# Side-chain variants of a minibinder against a DNA-binding protein

The starting design is a 79-residue minibinder that rests three helices against its target, a DNA-binding protein.

Target sequence: MSENAQFDFKKAWLALTPDERERFAVEAGTTAHYIQTHLTGKRKMPGKRVMDGLYKASRARKWVRTKPELVTFFYS

Starting design: SKEEEKGLYFAGLLSKKGALRQLKRIMRMMKKAGDSKEYFMEIFREMIREARKMIKKKGLKKIKLLTDKEAEKLWDEVQ

Predicted complex (target, then binder):
């Protein structure tokens, strides 16, 4: 059985409107284009600085409580 | 609950007696991406913190988690 209790960053990101994506990206210290193009499909792995930014923006929206929840999405 | 499932996930991920398959996968991918051991250890300590919270909450006293030194050694060993 393929049950996944892990946070799904891609699903959460795609549920945002374009304006919300821009606000998320600004708070994360990057661009919506970078997130959409490189991170949702896991074509690039966020380093520490990008991960910290994603965590800040995700935490503000209560998507996650901890940084490891994001790490497991990107590195699983 | 969703928070309990996440905590149990981390407890299983970091269990000394587990296969550690997923943790090793995370380590390999972080190494491949060029992440430092120091950054991995920062993440590992947060995972341990979450696992310990769940172990305490559920009274799972028999679960033994990897130590920092064991995680550092495993990081050096994974390919």
């Amino acid at each position: 059985m393929s049950e996944n209790a892990q946070f799904d960053f891609k699903k959460a990101w795609l549920a945002l409107t374009p304006d919300e994506r821009e606000r998320f990206a600004v708070e994360a210290g990057t661009t919506a284009h970078y997130i959409q193009t490189h991170l949702t499909g896991k074509r690039k792995m966020p380093g520490k600085r990008v991960m910290d930014g994603l965590y800040k923006a995700s935490r503000a929206r209560k998507w996650v409580r901890t940084k490891p929840e994001l790490v497991t999405f990107f590195y699983s | 609950s969703k928070e309990e499932e996440k905590g149990l996930y981390f407890a299983g991920l970091l269990s000394k007696k587990g296969a550690l398959r997923q943790l090793k996968r995370i380590m390999r991918m972080m190494k491949k991406a060029g992440d430092s051991k120091e950054y991995f250890m920062e993440i590992f300590r947060e995972m341990i913190r979450e696992a310990r919270k769940m172990i305490k909450k559920k009274g799972l006293k028999k679960i033994k988690l990897l130590t920092d030194k064991e995680a550092e050694k495993l990081w050096d060993e994974v390919q």

In binder helix 1, Glu3 and Lys6 form salt bridges with target Arg65 and Glu69, respectively, and Phe10 lies against target Pro68. Helix 2 gathers Ile26, Met29 and Met30 around target Tyr75. Helix 3 meets target Pro68 through Ile43, Glu46 and Met47, and target Lys48 through Tyr39 and Glu42.

All structures and effects on binding are computed predictions, not measurements. Each candidate is compared with the reference, the highest-ranked design up to that point.

## Lys6→Arg

With Lys6→Arg in helix 1, the candidate ranks about level with the reference. Arginine preserves the positive charge and the salt bridge to target Glu69. It also reaches target Phe7, while binder Met29 picks up target Met45, but these additions bring no clear benefit and Lys6 stays.

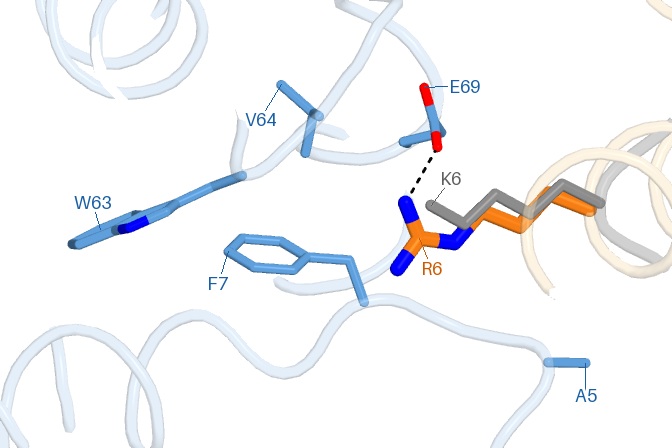
Lys6→Arg is shown with the old side chain in gray, the new one in orange and target residues, including Phe7 and Glu69, in blue. Throughout, dashed lines are the polar contacts of just the one model drawn; the text goes by what most predictions agree on, which may be fewer bonds.

## Glu3→Pro

Glu3→Pro leaves predicted binding essentially unchanged. The salt bridge from the start of helix 1 to target Arg65 gives way to a glancing contact, suggesting that this charge pair contributes little. The mutation is not kept.

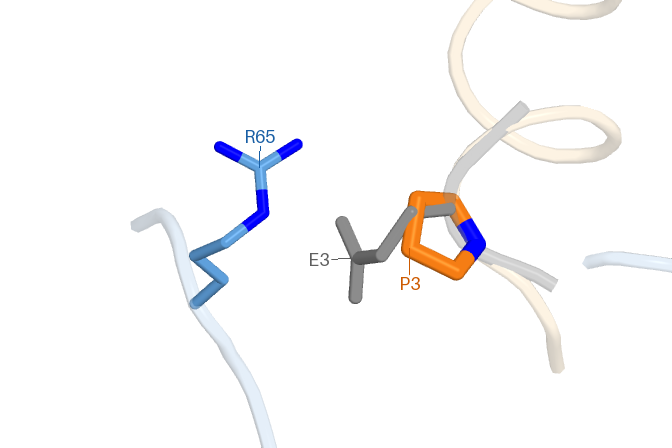
Glu3→Pro is shown beside target Arg65.

## Met29→Phe

Met29→Phe is predicted to weaken binding sharply. Methionine in helix 2 rests against target Tyr75, whereas the candidate cannot be placed on the target with confidence. A rigid ring may fit poorly where a flexible chain can adapt.

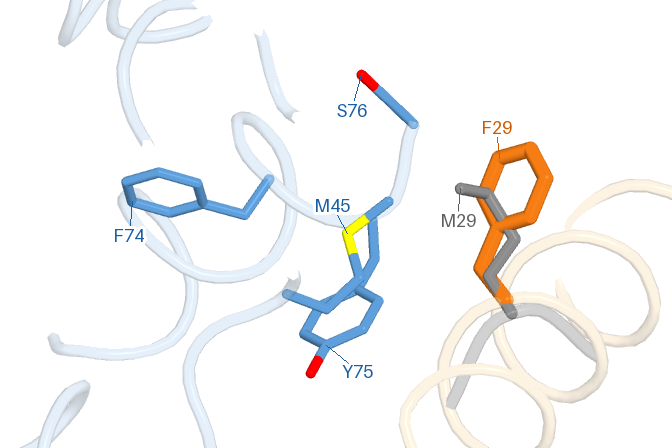
Met29→Phe is overlaid on the reference pose near target Met45 and Tyr75.

## Met29→Ile

The Met29→Ile candidate ranks far lower than the reference. No reliable pose shows whether the contact with target Tyr75 survives. Hydrophobicity alone appears insufficient here, and isoleucine's branch next to the backbone may be hard to accommodate.

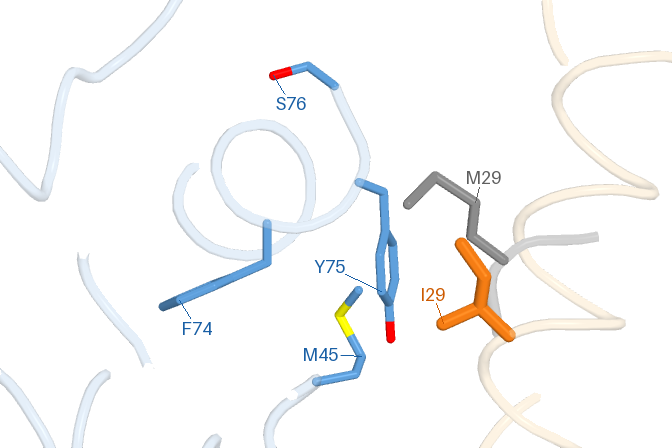
Met29→Ile is shown with target Met45, Phe74, Tyr75 and Ser76.

## Ile43→Val

A large drop in rank follows Ile43→Val in helix 3. Isoleucine nestles against target Lys67, Pro68 and Val71, while the candidate's placement is uncertain. Valine is only one carbon smaller, which suggests that this patch needs to be closely filled.

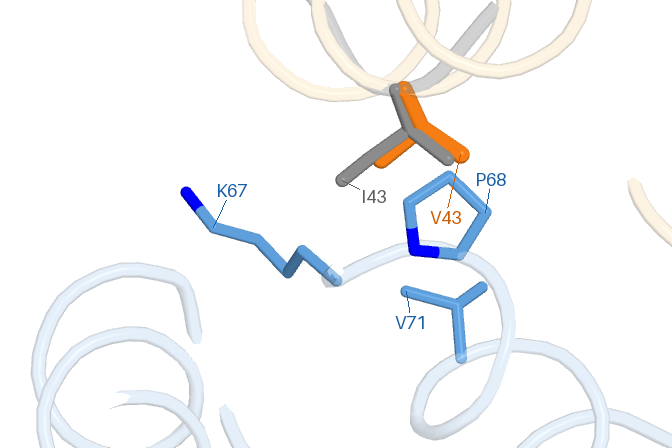
Ile43→Val is superimposed on the reference pose beside target Lys67, Pro68 and Val71.

## Glu3→Trp

Glu3→Trp ranks lower than the reference. Tryptophan cannot form the salt bridge to target Arg65, but proline loses it without penalty. The bulky ring is therefore the likelier cause, although no dependable model of the complex confirms this.

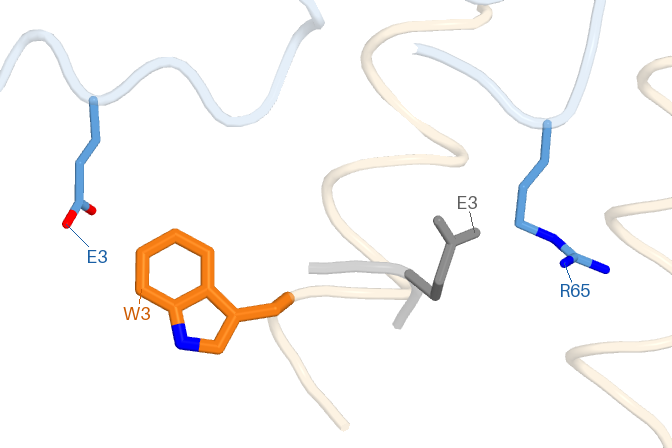
Binder Glu3→Trp is overlaid on the reference pose near the target's own Glu3 and Arg65.

## Ala33→Ile

Predicted binding weakens with Ala33→Ile in helix 2. Alanine sets its methyl group against target Met45. The candidate's arrangement is unresolved, but a larger, branched side chain could crowd this close approach.

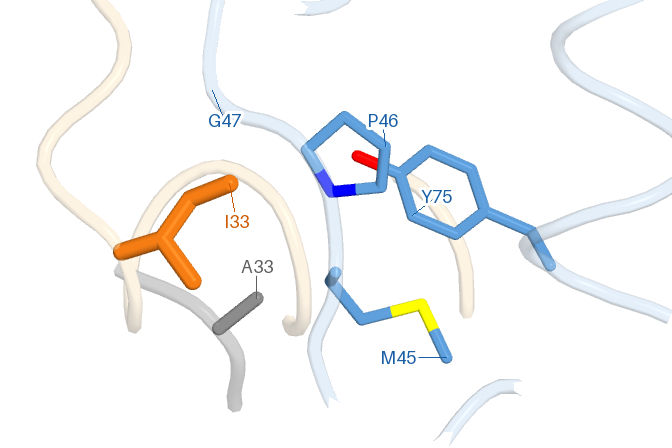
Ala33→Ile is shown with target Met45, Pro46, Gly47 and Tyr75.

## Met30→Tyr

Met30→Tyr places the candidate far lower in the ranking. Methionine forms part of the helix 2 surface against target Tyr75, and no trustworthy pose emerges with tyrosine. Its broad ring and polar hydroxyl may suit the space less well than a pliable, nonpolar chain.

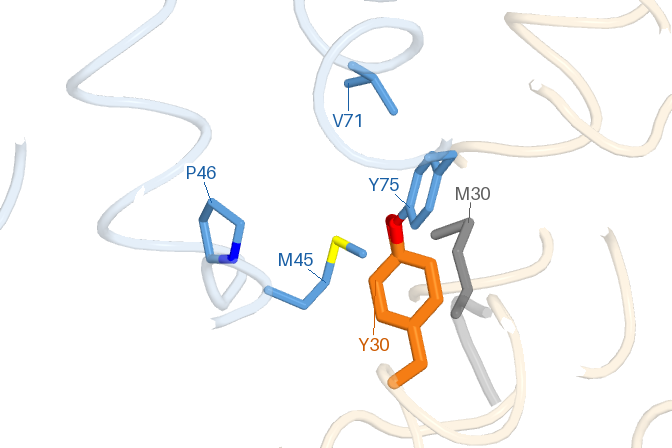
Met30→Tyr appears alongside target Met45, Pro46, Val71 and Tyr75.

## Phe10→Arg

Phe10→Arg in helix 1 is predicted to weaken binding greatly. Phenylalanine lies against target Pro68, a commonly favorable pairing of aromatic and proline rings. The candidate has no well-defined placement, plausibly because a charged chain replaces that nonpolar face.

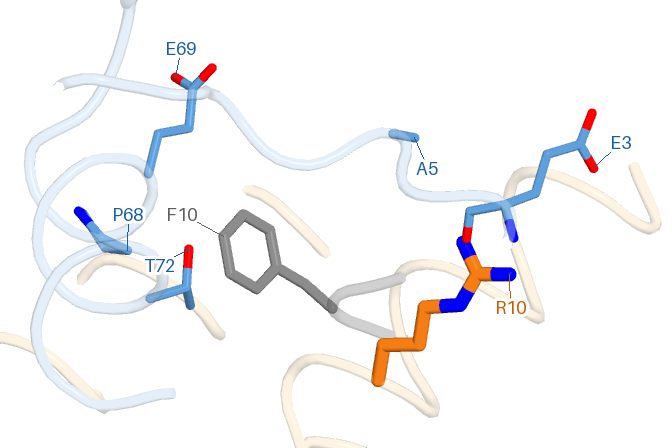
Phe10→Arg is laid over the reference pose near target Pro68, Glu69 and Thr72.

## Glu50→Asp

The candidate carrying Glu50→Asp ranks much lower. Glutamate in helix 3 touches target Thr66, while aspartate's contacts cannot be assigned reliably. Since the charge is unchanged, shorter reach or a weaker tendency to form helices may be responsible.

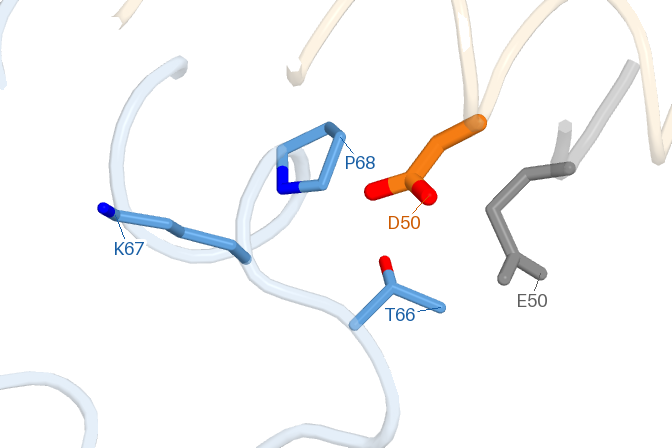
Glu50→Asp is shown next to target Thr66, Lys67 and Pro68.

## Phe10→Leu

With Phe10→Leu, modelled binding weakens markedly. The aromatic ring against target Pro68 is removed, and the binder's position becomes uncertain. Taken with the arginine result, this suggests that the site depends on phenylalanine's size or flat shape as well as its nonpolar character.

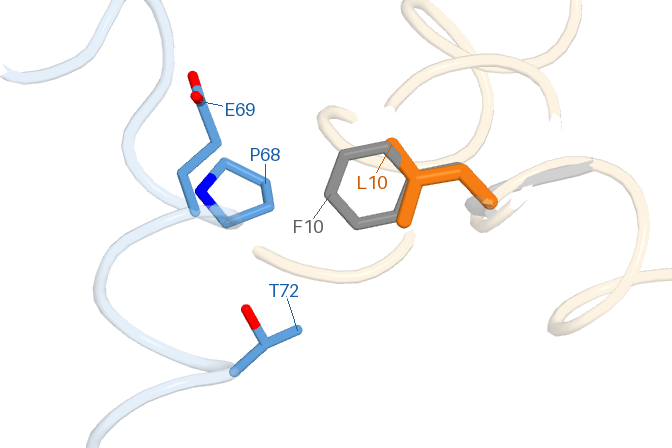
Phe10→Leu is superimposed on the reference pose with target Pro68, Glu69 and Thr72.

## Tyr9→Leu

Tyr9→Leu makes little difference to the ranking. Tyrosine in helix 1 leans on target Gln6 and Thr72, whereas leucine has no persistent partner on the target. Either those contacts matter little, or a new one between binder Met29 and target Met45 offsets their loss. The reference keeps Tyr9.

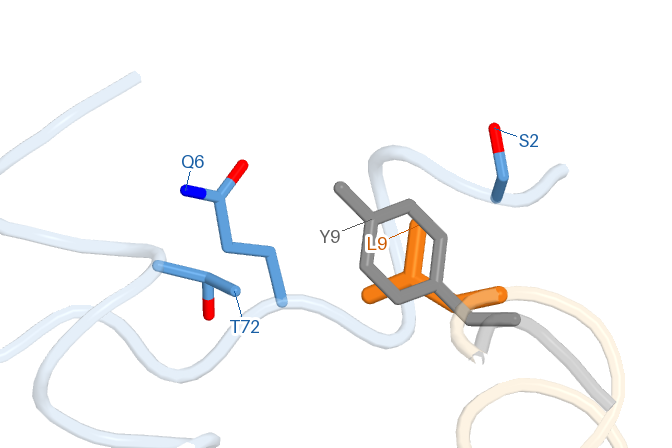
Tyr9→Leu is shown with target Ser2, Gln6 and Thr72.

## Glu5→Val

The Glu5→Val candidate ranks on a par with the reference. Both side chains touch target Ala5 from helix 1, so the contact does not seem to require a charge. The starting design remains the reference.

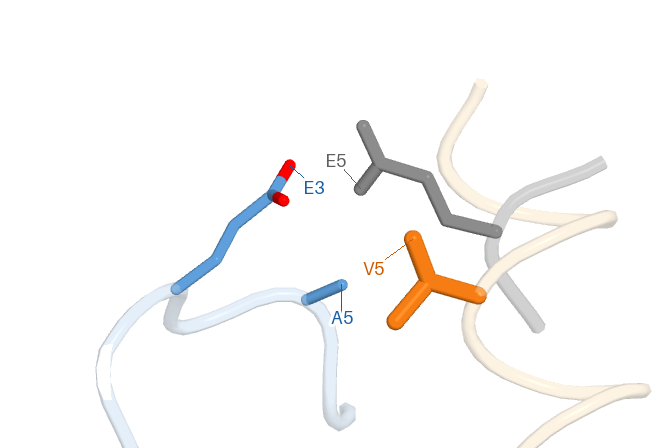
Binder Glu5→Val appears beside target Glu3 and Ala5.

## Met29→Asn

Met29→Asn is predicted to strengthen binding substantially. Asparagine retains methionine's contact with target Tyr75, adds a hydrogen bond to that residue's backbone and meets target Met45, as does binder Lys32. The compact amide probably helps by satisfying a backbone polar group that methionine, phenylalanine and isoleucine are poorly equipped to engage. This candidate becomes the reference.

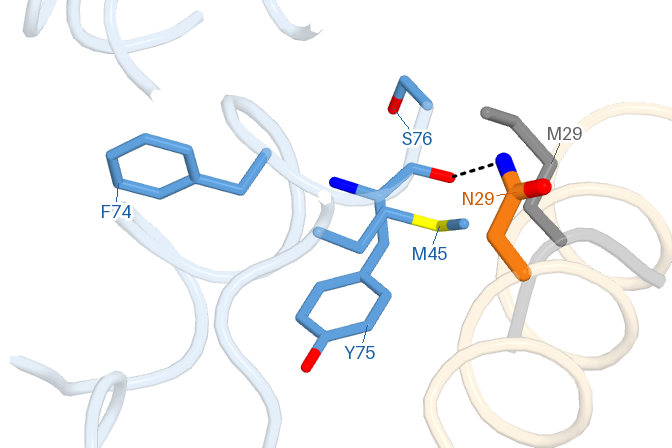
Met29→Asn is shown with target Met45, Phe74, Tyr75 and Ser76.

## Ile26→Lys

Added to the Asn29 reference, Ile26→Lys ranks far lower. Isoleucine in helix 2 offers a nonpolar surface to target Tyr75. The candidate yields no convincing pose, perhaps because partly burying a charge beside that ring is costly.

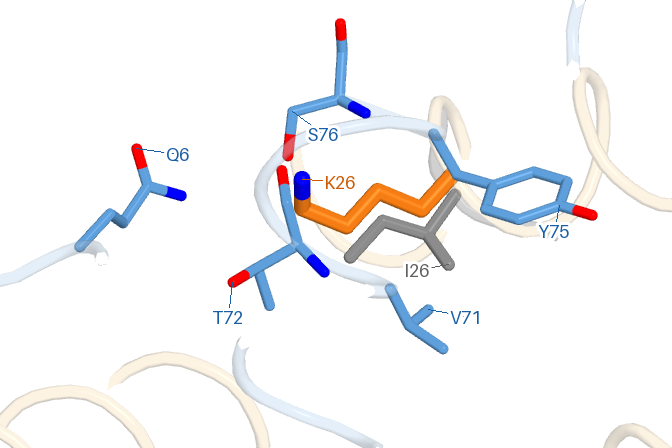
Ile26→Lys is overlaid on the reference pose near target Val71, Thr72 and Tyr75.

## Asn29→Trp

A steep loss in predicted binding accompanies Asn29→Trp. The mutation removes the amide that bonds to the backbone of target Tyr75, and the resulting contacts are uncertain. As with phenylalanine, a large ring probably fits poorly between target Met45 and Tyr75. Asn29 is retained.

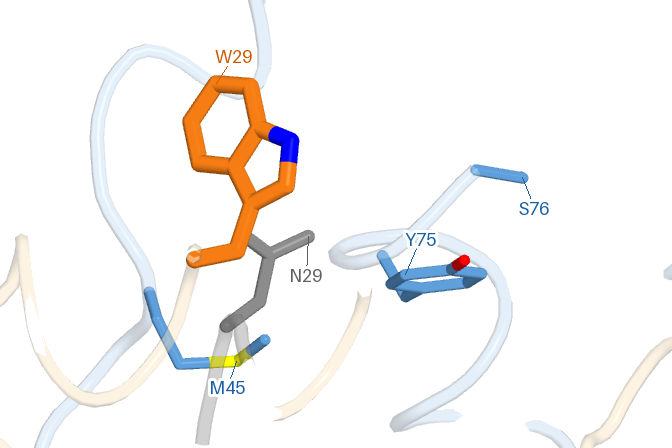
Asn29→Trp is shown beside target Met45, Tyr75 and Ser76.

## Asp35→Ile

Asp35→Ile, in the loop between helices 2 and 3, ranks higher than the reference. Aspartate touches target Gly47 and hydrogen-bonds to target Tyr75 and the backbone of target Lys48. Isoleucine gives up those bonds and fits against the same residues. Binder Ala33 also regains contact with target Met45, and binder Tyr39 reaches target Asp52. The added packing seems to outweigh the lost bonds, possibly helped by no longer having to strip water from a carboxylate. The mutation is carried forward.

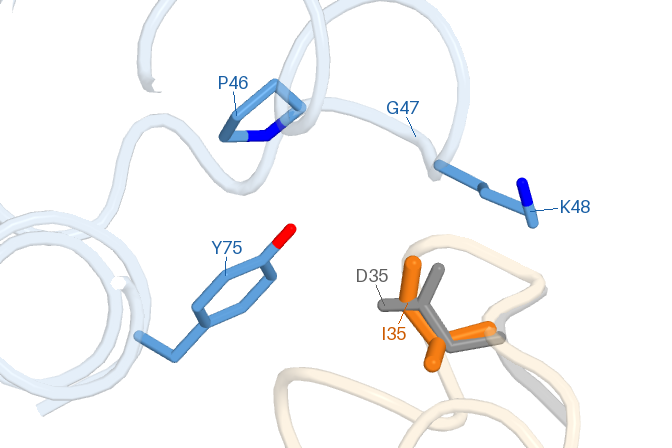
Asp35→Ile is shown with target Pro46, Gly47, Lys48 and Tyr75.

## Met29→Asn + Asp35→Ile

The best design overall carries Met29→Asn + Asp35→Ile. It ranks far higher than the starting design, and its interface is predicted with confidence.

Final design: SKEEEKGLYFAGLLSKKGALRQLKRIMRNMKKAGISKEYFMEIFREMIREARKMIKKKGLKKIKLLTDKEAEKLWDEVQ

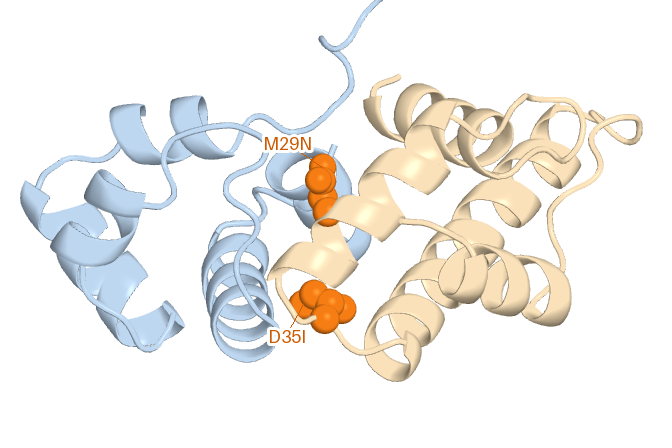
The final complex is shown with the target in pale blue, the binder in pale orange and the side chains from Met29→Asn + Asp35→Ile as orange spheres.

## What the predictions favor

The predictions favor close packing around two target residues, Tyr75 and Pro68. At target Tyr75, the preferred binder combines nonpolar Ile26 and Met30 with a compact hydrogen-bonding side chain, asparagine, at position 29. Nearby, small Ala33 suits target Met45, and hydrophobic Ile35 is preferred to aspartate against target Gly47 and Lys48.

Around target Pro68, the binder does best with aromatic Phe10 and the full bulk of Ile43, while Glu50 is preferred to the shorter aspartate beside target Thr66. Binder Tyr39, Glu46 and Met47 also line the interface, but their preferences are untested. Binder positions 3, 5, 6 and 9 each tolerate a substitution without clear gain.

The changes to avoid in the binder are large rings at positions 3, 29 and 30, isoleucine at 29 or 33, positive charge at 10 or 26, and smaller side chains at 10, 43 or 50. At those last positions, even a chemically conservative replacement is predicted to weaken binding greatly.